# Fitting a minibinder to a Thermotoga nucleotidyltransferase domain

A phenylalanine juts from a helix of our target, a polymerase beta nucleotidyltransferase domain-containing protein from Thermotoga. Hydrophobic patches and acidic side chains share the surrounding surface, which faces a 68-residue minibinder. Every structure here is predicted, and each verdict on binding comes from scoring those modelled interfaces, with nothing measured.

Target sequence: MYEEYIRAWVERKKKEEEKMKLLAHKALEEARKVTGVLREKYGAKRVVLFGSLAKYLRGAGEFTERSDIDLAVEGLPKEEYFRVLSEINRLSEFEVDLIDLEGCPAFLRSLIEREGMEIEEGTDSLTDSGDR

Starting binder: SAREMFRRRVLGKHGIHLRQLVGLLRAAGLSGQEDADRAAALIRERHPEMDPRVARRVARDMLRYVQQ

Predicted complex (target, then binder):
Amino acid sequence: MYEEYIRAWVERKKKEEEKMKLLAHKALEEARKVTGVLREKYGAKRVVLFGSLAKYLRGAGEFTERSDIDLAVEGLPKEEYFRVLSEINRLSEFEVDLIDLEGCPAFLRSLIEREGMEIEEGTDSLTDSGDR
Amino acid sequence: SAREMFRRRVLGKHGIHLRQLVGLLRAAGLSGQEDADRAAALIRERHPEMDPRVARRVARDMLRYVQQ
């Protein structure tokens, strides 16, 4: 009975960790695709990943099906904000939050600069190139 | 707190457009989450490029902000 509890608990934790890893990997790939759209189609100068995904990638916290992809952007044309927000949410299974660094409060900007990770689009358009 | 973090995220998400959206909802007398469908419709009239699902999410964010 004691050993069964420990073994069951260890197996459950391993499955939970594997699930989080798969979700985070998927979310990161989607964030890279979104970054490509932001930079290439809309001319964004910087894209910063923050929030639970960034924290998870640094080895802290959790990432689940209910987590958002949190992106901050600099250099996005103001009139495009809602069009961009709609487009990037169509590209992802996760809810994508988009913070315009130009218009955000100083405390949030500081948090994003401290805890965020600058992110690039995936290479080779990304995986469909094939012609390395 | 959760409420304070929510207000901070709303300001970041909708900064430049926040005044416009808040004004639109207040002028229509919309202030609670029960008004989310009506708020989303008004937002989409103003921003027809917005996807319906996204408009409802923005509407919910703004209604919580207006209440606070």
């Amino acid at each position: 009975m004691y050993e069964e509890y420990i073994r069951a608990w260890v197996e459950r934790k391993k499955k939970e960790e594997e699930k989080m890893k798969l979700l985070a990997h998927k979310a990161l790939e989607e964030a890279r695709k979104v970054t490509g759209v932001l930079r290439e189609k809309y001319g964004a100068k910087r894209v910063v990943l923050f929030g639970s995904l960034a924290k998870y990638l640094r080895g802290a916290g959790e990432f689940t099906e209910r987590s958002d992809i949190d992106l901050a952007v600099e250099g996005l044309p103001k009139e495009e904000y809602f069009r961009v927000l709609s487009e990037i949410n169509r590209l992802s299974e996760f809810e994508v939050d988009l913070i315009d660094l130009e218009g955000c409060p100083a405390f949030l900007r500081s948090l994003i600069e401290r805890e965020g990770m600058e992110i690039e689009e995936g290479t080779d358009s990304l995986t469909d190139s094939g012609d390395r | 707190s959760a409420r304070e973090m929510f207000r901070r995220r709303v300001l970041g998400k909708h900064g430049i457009h926040l005044r416009q959206l808040v004004g639109l909802l207040r002028a229509a007398g919309l202030s609670g989450q029960e008004d989310a469908d009506r708020a989303a419709a008004l937002i989409r009239e103003r921003h027809p490029e917005m996807d319906p699902r996204v408009a409802r999410r923005v509407a919910r964010d703004m209604l919580r902000y207006v209440q606070q």

That phenylalanine is the target's Phe82. The binder's first helix runs past it and along a patch around the target's Pro105, while a binder loop and the third helix meet the stretch from Phe82 to Val96. Each candidate makes one or more substitutions in the current lead, the best design so far.

## 1. Ile16Tyr

Q: What does Ile16Tyr do in the binder's first helix?

A: Predicted binding is about the same. Isoleucine rests against the target's Lys78, and tyrosine does likewise, with no new partner for its ring or hydroxyl. The starting design remains the current lead.

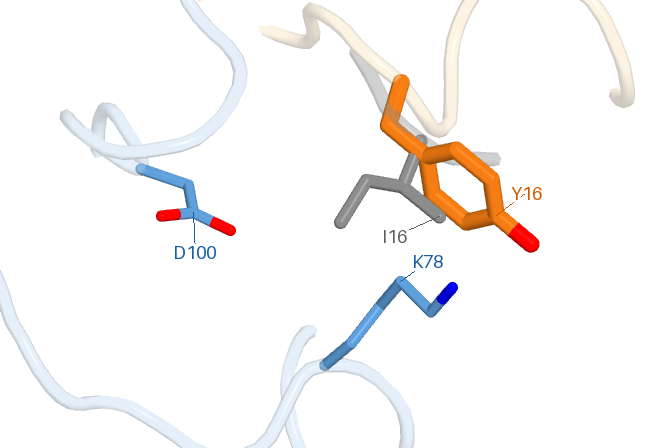
Ile16Tyr beside Lys78 and Asp100, with the old side chain in gray, the new one in orange and target residues in blue. These views use one predicted model apiece and draw its polar contacts as dashes; the discussion ignores those that don't recur across predictions.

## 2. Glu49Asn

Q: How does the binder's loop take Glu49Asn?

A: This candidate is far less likely to bind, by the model. Glutamate lies against the target's Arg83, so its length and negative charge may suit that positive neighbor. The asparagine variant cannot be placed reliably on the target, which leaves this explanation tentative. Glu49 stays.

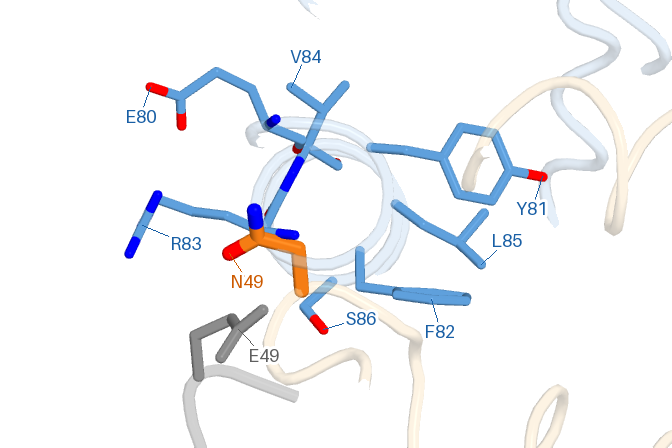
Glu49Asn, overlaid on the earlier design's pose, near the target's Phe82, Arg83 and Ser86.

## 3. Arg8Val

Q: What follows from Arg8Val in the first helix?

A: Predicted binding is stronger, and this becomes the current lead. Arginine leans on the target's Phe107, whereas valine settles against Pro105 and Leu108. A compact, nonpolar side chain probably suits this greasy patch better than a long, charged one. Elsewhere, the binder's Arg57 gains a salt bridge to the target's Asp97.

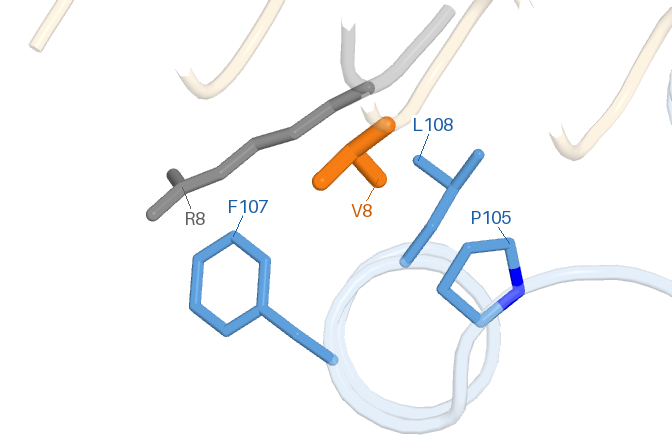
Arg8Val with the target's Pro105, Phe107 and Leu108.

## 4. Arg9Ala

Q: And Arg9Ala, one position along?

A: It is inferior by the score and is dropped. Arg9 forms salt bridges with the target's Asp70 and Asp97, while alanine only grazes Leu108. The bridge from the binder's Arg57 to Asp97 also disappears. Neighboring positions can face very different chemistry, and this one appears to need its positive charge.

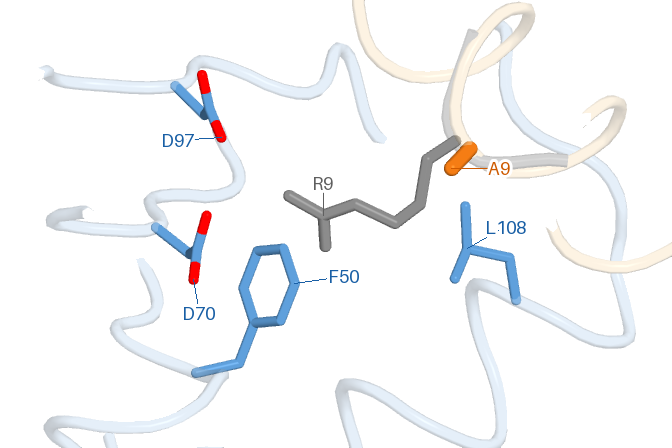
Arg9Ala with the target's Phe50, Asp70, Asp97 and Leu108.

## 5. Ile16Trp

Q: How does Ile16Trp fare in the first helix?

A: The candidate is more likely to bind, by the model, and takes over as the current lead. Tryptophan keeps the contact with the target's Lys78, reaches Gly103 and hydrogen-bonds to Asp100, although the binder's Lys13 loses its salt bridge to Asp97. The broad indole and its NH may reach partners that isoleucine and tyrosine miss.

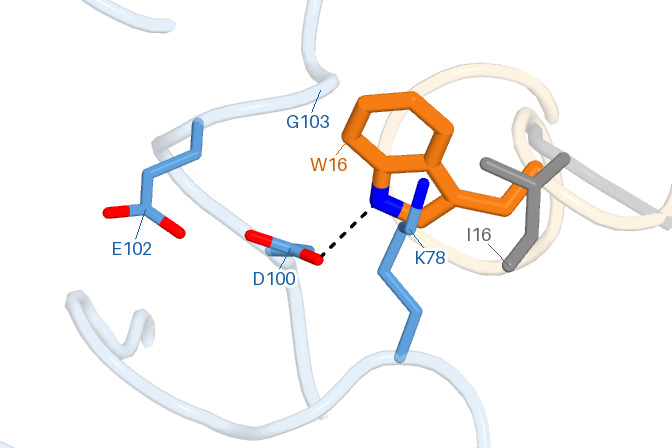
Ile16Trp among the target's Lys78, Asp100, Glu102 and Gly103.

## 6. Met50Ser

Q: What is the effect of Met50Ser in the loop?

A: The two designs are comparable by the score, so Met50 stays. Serine still touches the target's Phe82, suggesting that methionine's length is dispensable. Meanwhile, the binder's His14, Trp16 and His17 pick up contacts with the target's Tyr81, and Trp16 leaves Gly103.

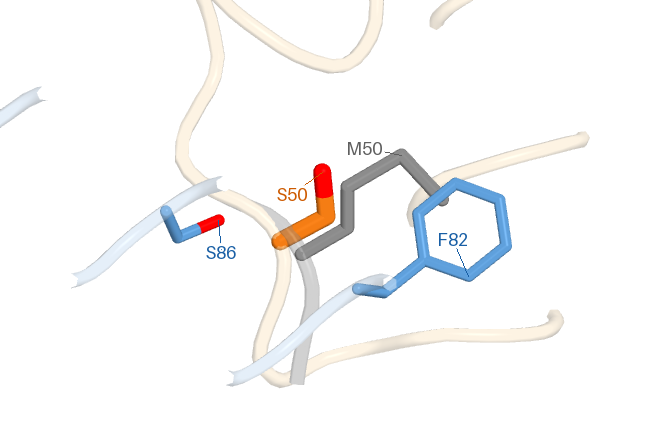
Met50Ser beside the target's Phe82 and Ser86.

## 7. Val58Ile

Q: What happens when Val58Ile adds a carbon in the third helix?

A: Predicted binding is much weaker, and valine is retained. Valine only brushes the target's Phe82 and Leu85, while isoleucine presses against both. However, the binder's Trp16 loses its hold on Asp100 and Gly103, and its Glu49 parts from Phe82. The added bulk may nudge the binder out of position.

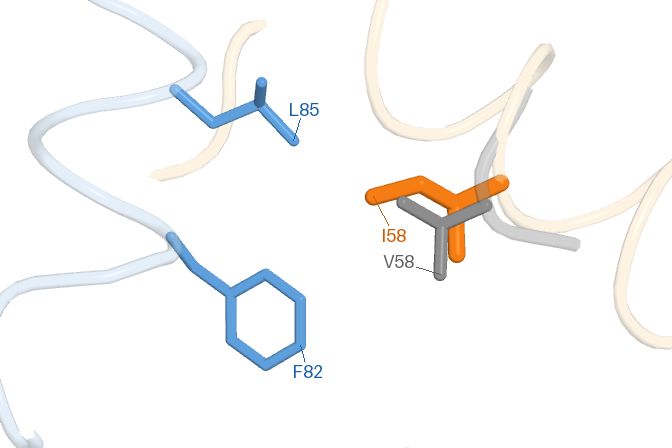
Val58Ile facing the target's Phe82 and Leu85.

## 8. Val8Ala and His14Tyr

Q: What do Val8Ala and His14Tyr do together in the first helix?

A: The pair is superior by the score, and both enter the current lead. Alanine keeps the target's Pro105 and Leu108 and adds Phe107. Tyrosine sits against Phe82, which histidine scarcely reaches, while the binder's Trp16 slips off Gly103. Closer nonpolar packing at either position could explain the gain, so neither substitution gets sole credit.

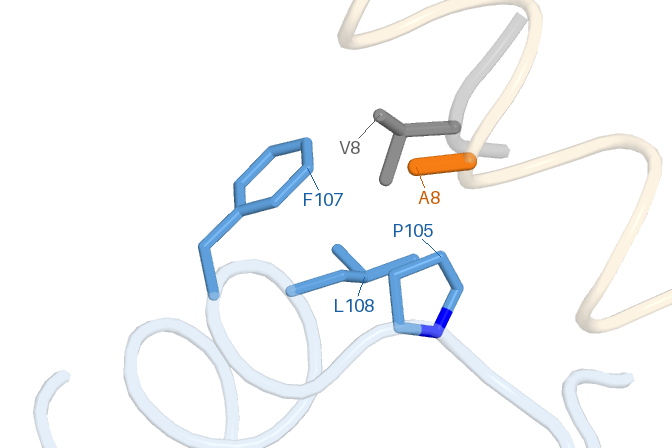
Val8Ala against the target's Pro105, Phe107 and Leu108.

## 9. Glu49Leu and Val54Met

Q: How about Glu49Leu in the loop with Val54Met in the third helix?

A: This combination is far inferior by the score and is set aside. Glutamate lies against the target's Phe82 and Arg83, but leucine merely skims Arg83 and Ser86. Methionine keeps valine's partners, Leu85 and Asn89, yet the binder's Asp51 loses its packing and backbone hydrogen bond with Ser86. Lost charge, added bulk or both could be responsible.

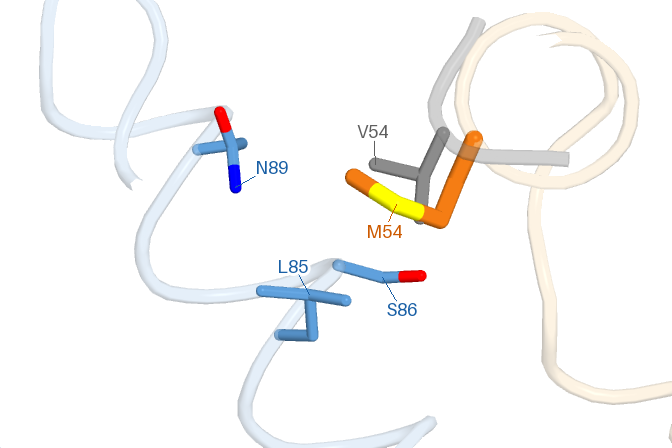
Val54Met near the target's Leu85, Ser86 and Asn89.

## 10. Glu4Tyr

Q: Where does Glu4Tyr, early in the first helix, leave the design?

A: It is about as likely to bind, by the model. Both side chains make only glancing contact with the target's Phe107, so this position seems too peripheral for an aromatic ring to help. The current lead stands.

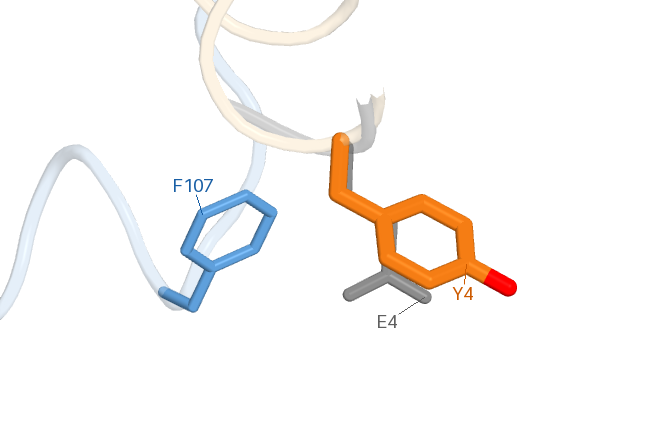
Glu4Tyr near the target's Phe107.

## 11. Val54Arg

Q: What does Val54Arg do in the third helix?

A: Predicted binding is far weaker, so Val54 stays. Valine nestles against the target's Leu85 and Asn89. Arginine still meets Leu85, hydrogen-bonds to Asn89 and the Val96 backbone, and forms salt bridges with Glu95 and Asp97. But the binder's Asp51 lets go of Ser86, and its Arg57 loses the hydrogen bond to Val96. The attractive new contacts apparently come at the neighbors' expense.

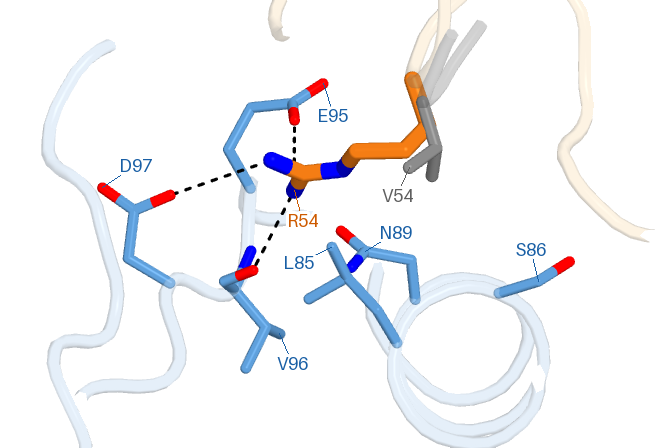
Val54Arg among the target's Leu85, Asn89, Glu95, Val96 and Asp97.

## 12. Leu11Glu

Q: How does the first helix respond to Leu11Glu?

A: Predicted binding is essentially unchanged, and leucine is kept. Either residue rests on the target's Pro105. Glutamate's methylene groups may supply that contact while its charge stays in water.

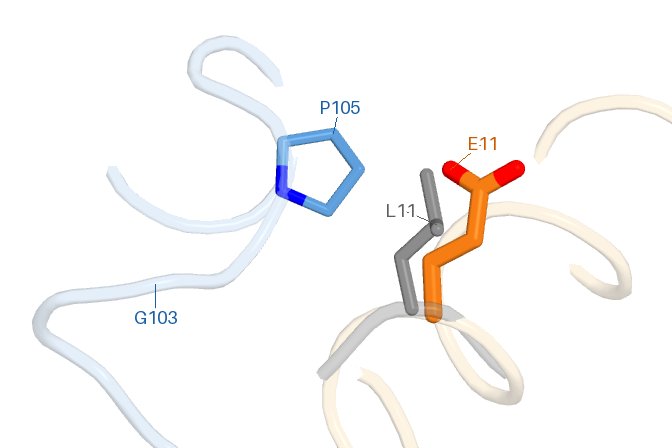
Leu11Glu beside the target's Gly103 and Pro105.

## 13. His17Trp

Q: What comes of His17Trp, further along the same helix?

A: It is roughly level with the current lead by the score and is not adopted. Histidine already meets the target's Phe82, and the larger tryptophan finds no additional partner.

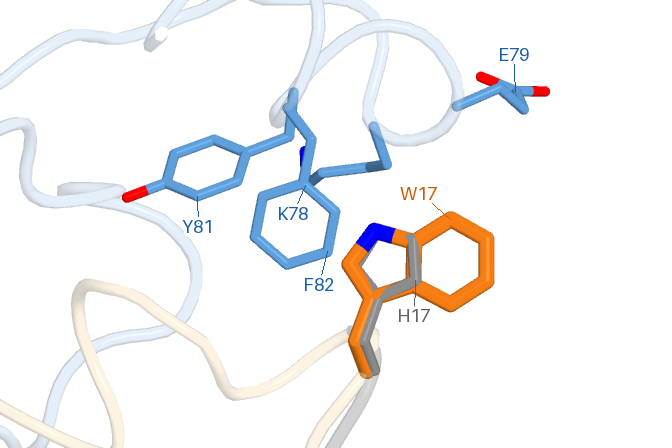
His17Trp with the target's Lys78, Glu79, Tyr81 and Phe82.

## 14. Gly12Pro and Leu21Ile

Q: How do Gly12Pro and Leu21Ile, both in the first helix, fare?

A: By the model, the candidate is much less likely to bind, and neither is kept. Proline preserves glycine's backbone hydrogen bond with the target's Asp100 and adds Ile99 and Cys104. Isoleucine firms up leucine's faint contact with Phe82. However, the binder's Ala8 loses Pro105 and Leu108, and its Leu11 loses Pro105. Proline may distort or lift the helix, though the pairing prevents assigning blame.

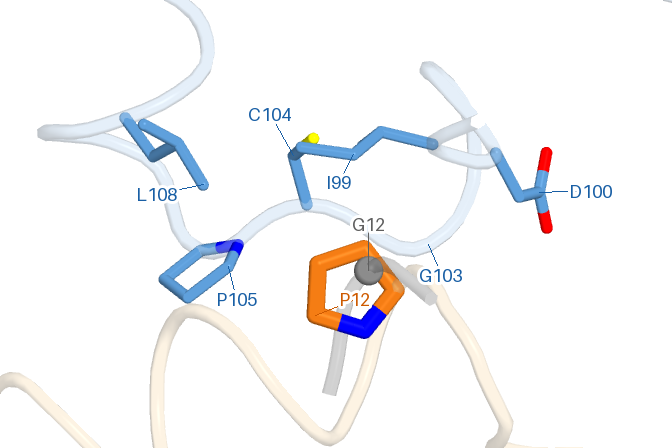
Gly12Pro near the target's Ile99, Asp100, Cys104 and Pro105.

## 15. His17Phe

Q: What about His17Phe in the first helix?

A: Predicted binding holds about steady, and His17 remains. Phenylalanine keeps histidine's contact with the target's Phe82 and adds Lys78 and Tyr81. The contacts do not explain why this wider footprint brings no gain.

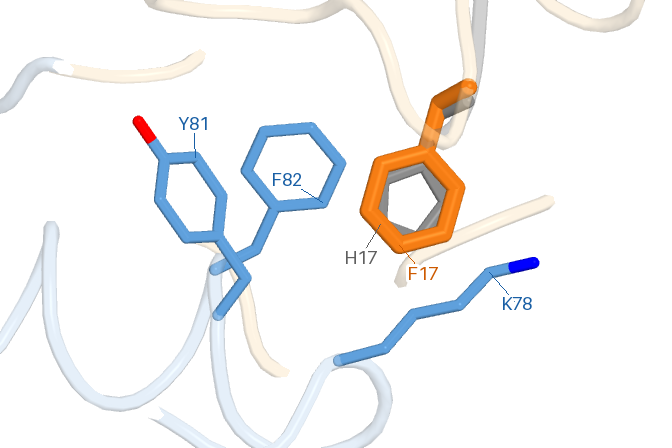
His17Phe with the target's Lys78, Tyr81 and Phe82.

## 16. Lys13Asn and Val54Asn

Q: What results from Lys13Asn in the first helix plus Val54Asn in the third?

A: The result is greatly inferior by the score, and both are discarded. Asn13 keeps the backbone hydrogen bond to the target's Tyr81 but trades lysine's packing against Asp97 and Ile99 for a hydrogen bond to Asp97. Asn54 keeps Asn89 and bonds to Ser86, but abandons Leu85. Lost nonpolar contact at either position could account for the drop.

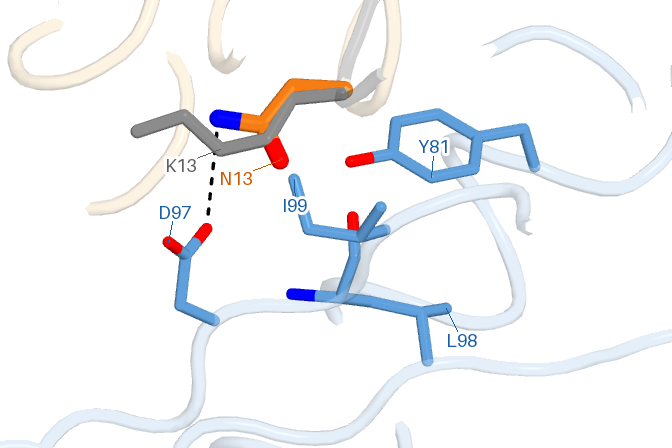
Lys13Asn beside the target's Tyr81, Asp97, Leu98 and Ile99.

## What this target wants

The best design overall is candidate 8, which carries Arg8Ala, His14Tyr and Ile16Trp relative to the start. Its predicted binding is far stronger than the starting binder's, and its interface is modelled with confidence.

Final binder: SAREMFRARVLGKYGWHLRQLVGLLRAAGLSGQEDADRAAALIRERHPEMDPRVARRVARDMLRYVQQ

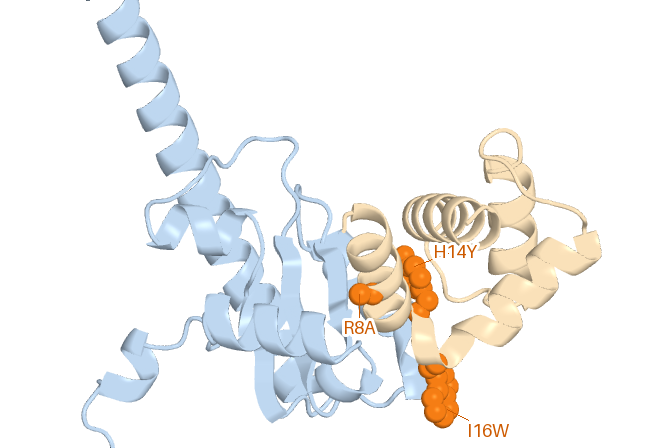
The final complex, with the target in pale blue, the binder in pale orange and side chains that differ from the start as orange spheres.

Along the binder's first helix, the predictions favor a small nonpolar residue at position 8 for the target's Pro105, Phe107 and Leu108, and arginine at 9 for Asp70 and Asp97. They also favor tryptophan at 16 against Lys78, although its contacts with Asp100 and Gly103 are absent from the final model. Gly12 and Lys13 supply backbone hydrogen bonds and seem worth keeping, but the evidence comes only from paired substitutions.

The target's Phe82 is ringed by the binder's Tyr14, His17, His47, Glu49 and Met50. Here the predictions favor glutamate at 49, next to the target's Arg83, while Tyr14 is supported only in company with Ala8. Binder positions 17 and 50 tolerate the replacements tried, as do 4 and 11 elsewhere.

In the third helix, the predictions favor compact valines at 54 and 58, in a pose that keeps the binder's Asp51 on the target's Ser86 and its Arg57 on Glu95 and Val96. They argue against removing the charges at 9 and 49, against extra bulk at 54 and 58, and probably against proline at 12. On this surface, a new contact is worth little if making it dislodges those already in place.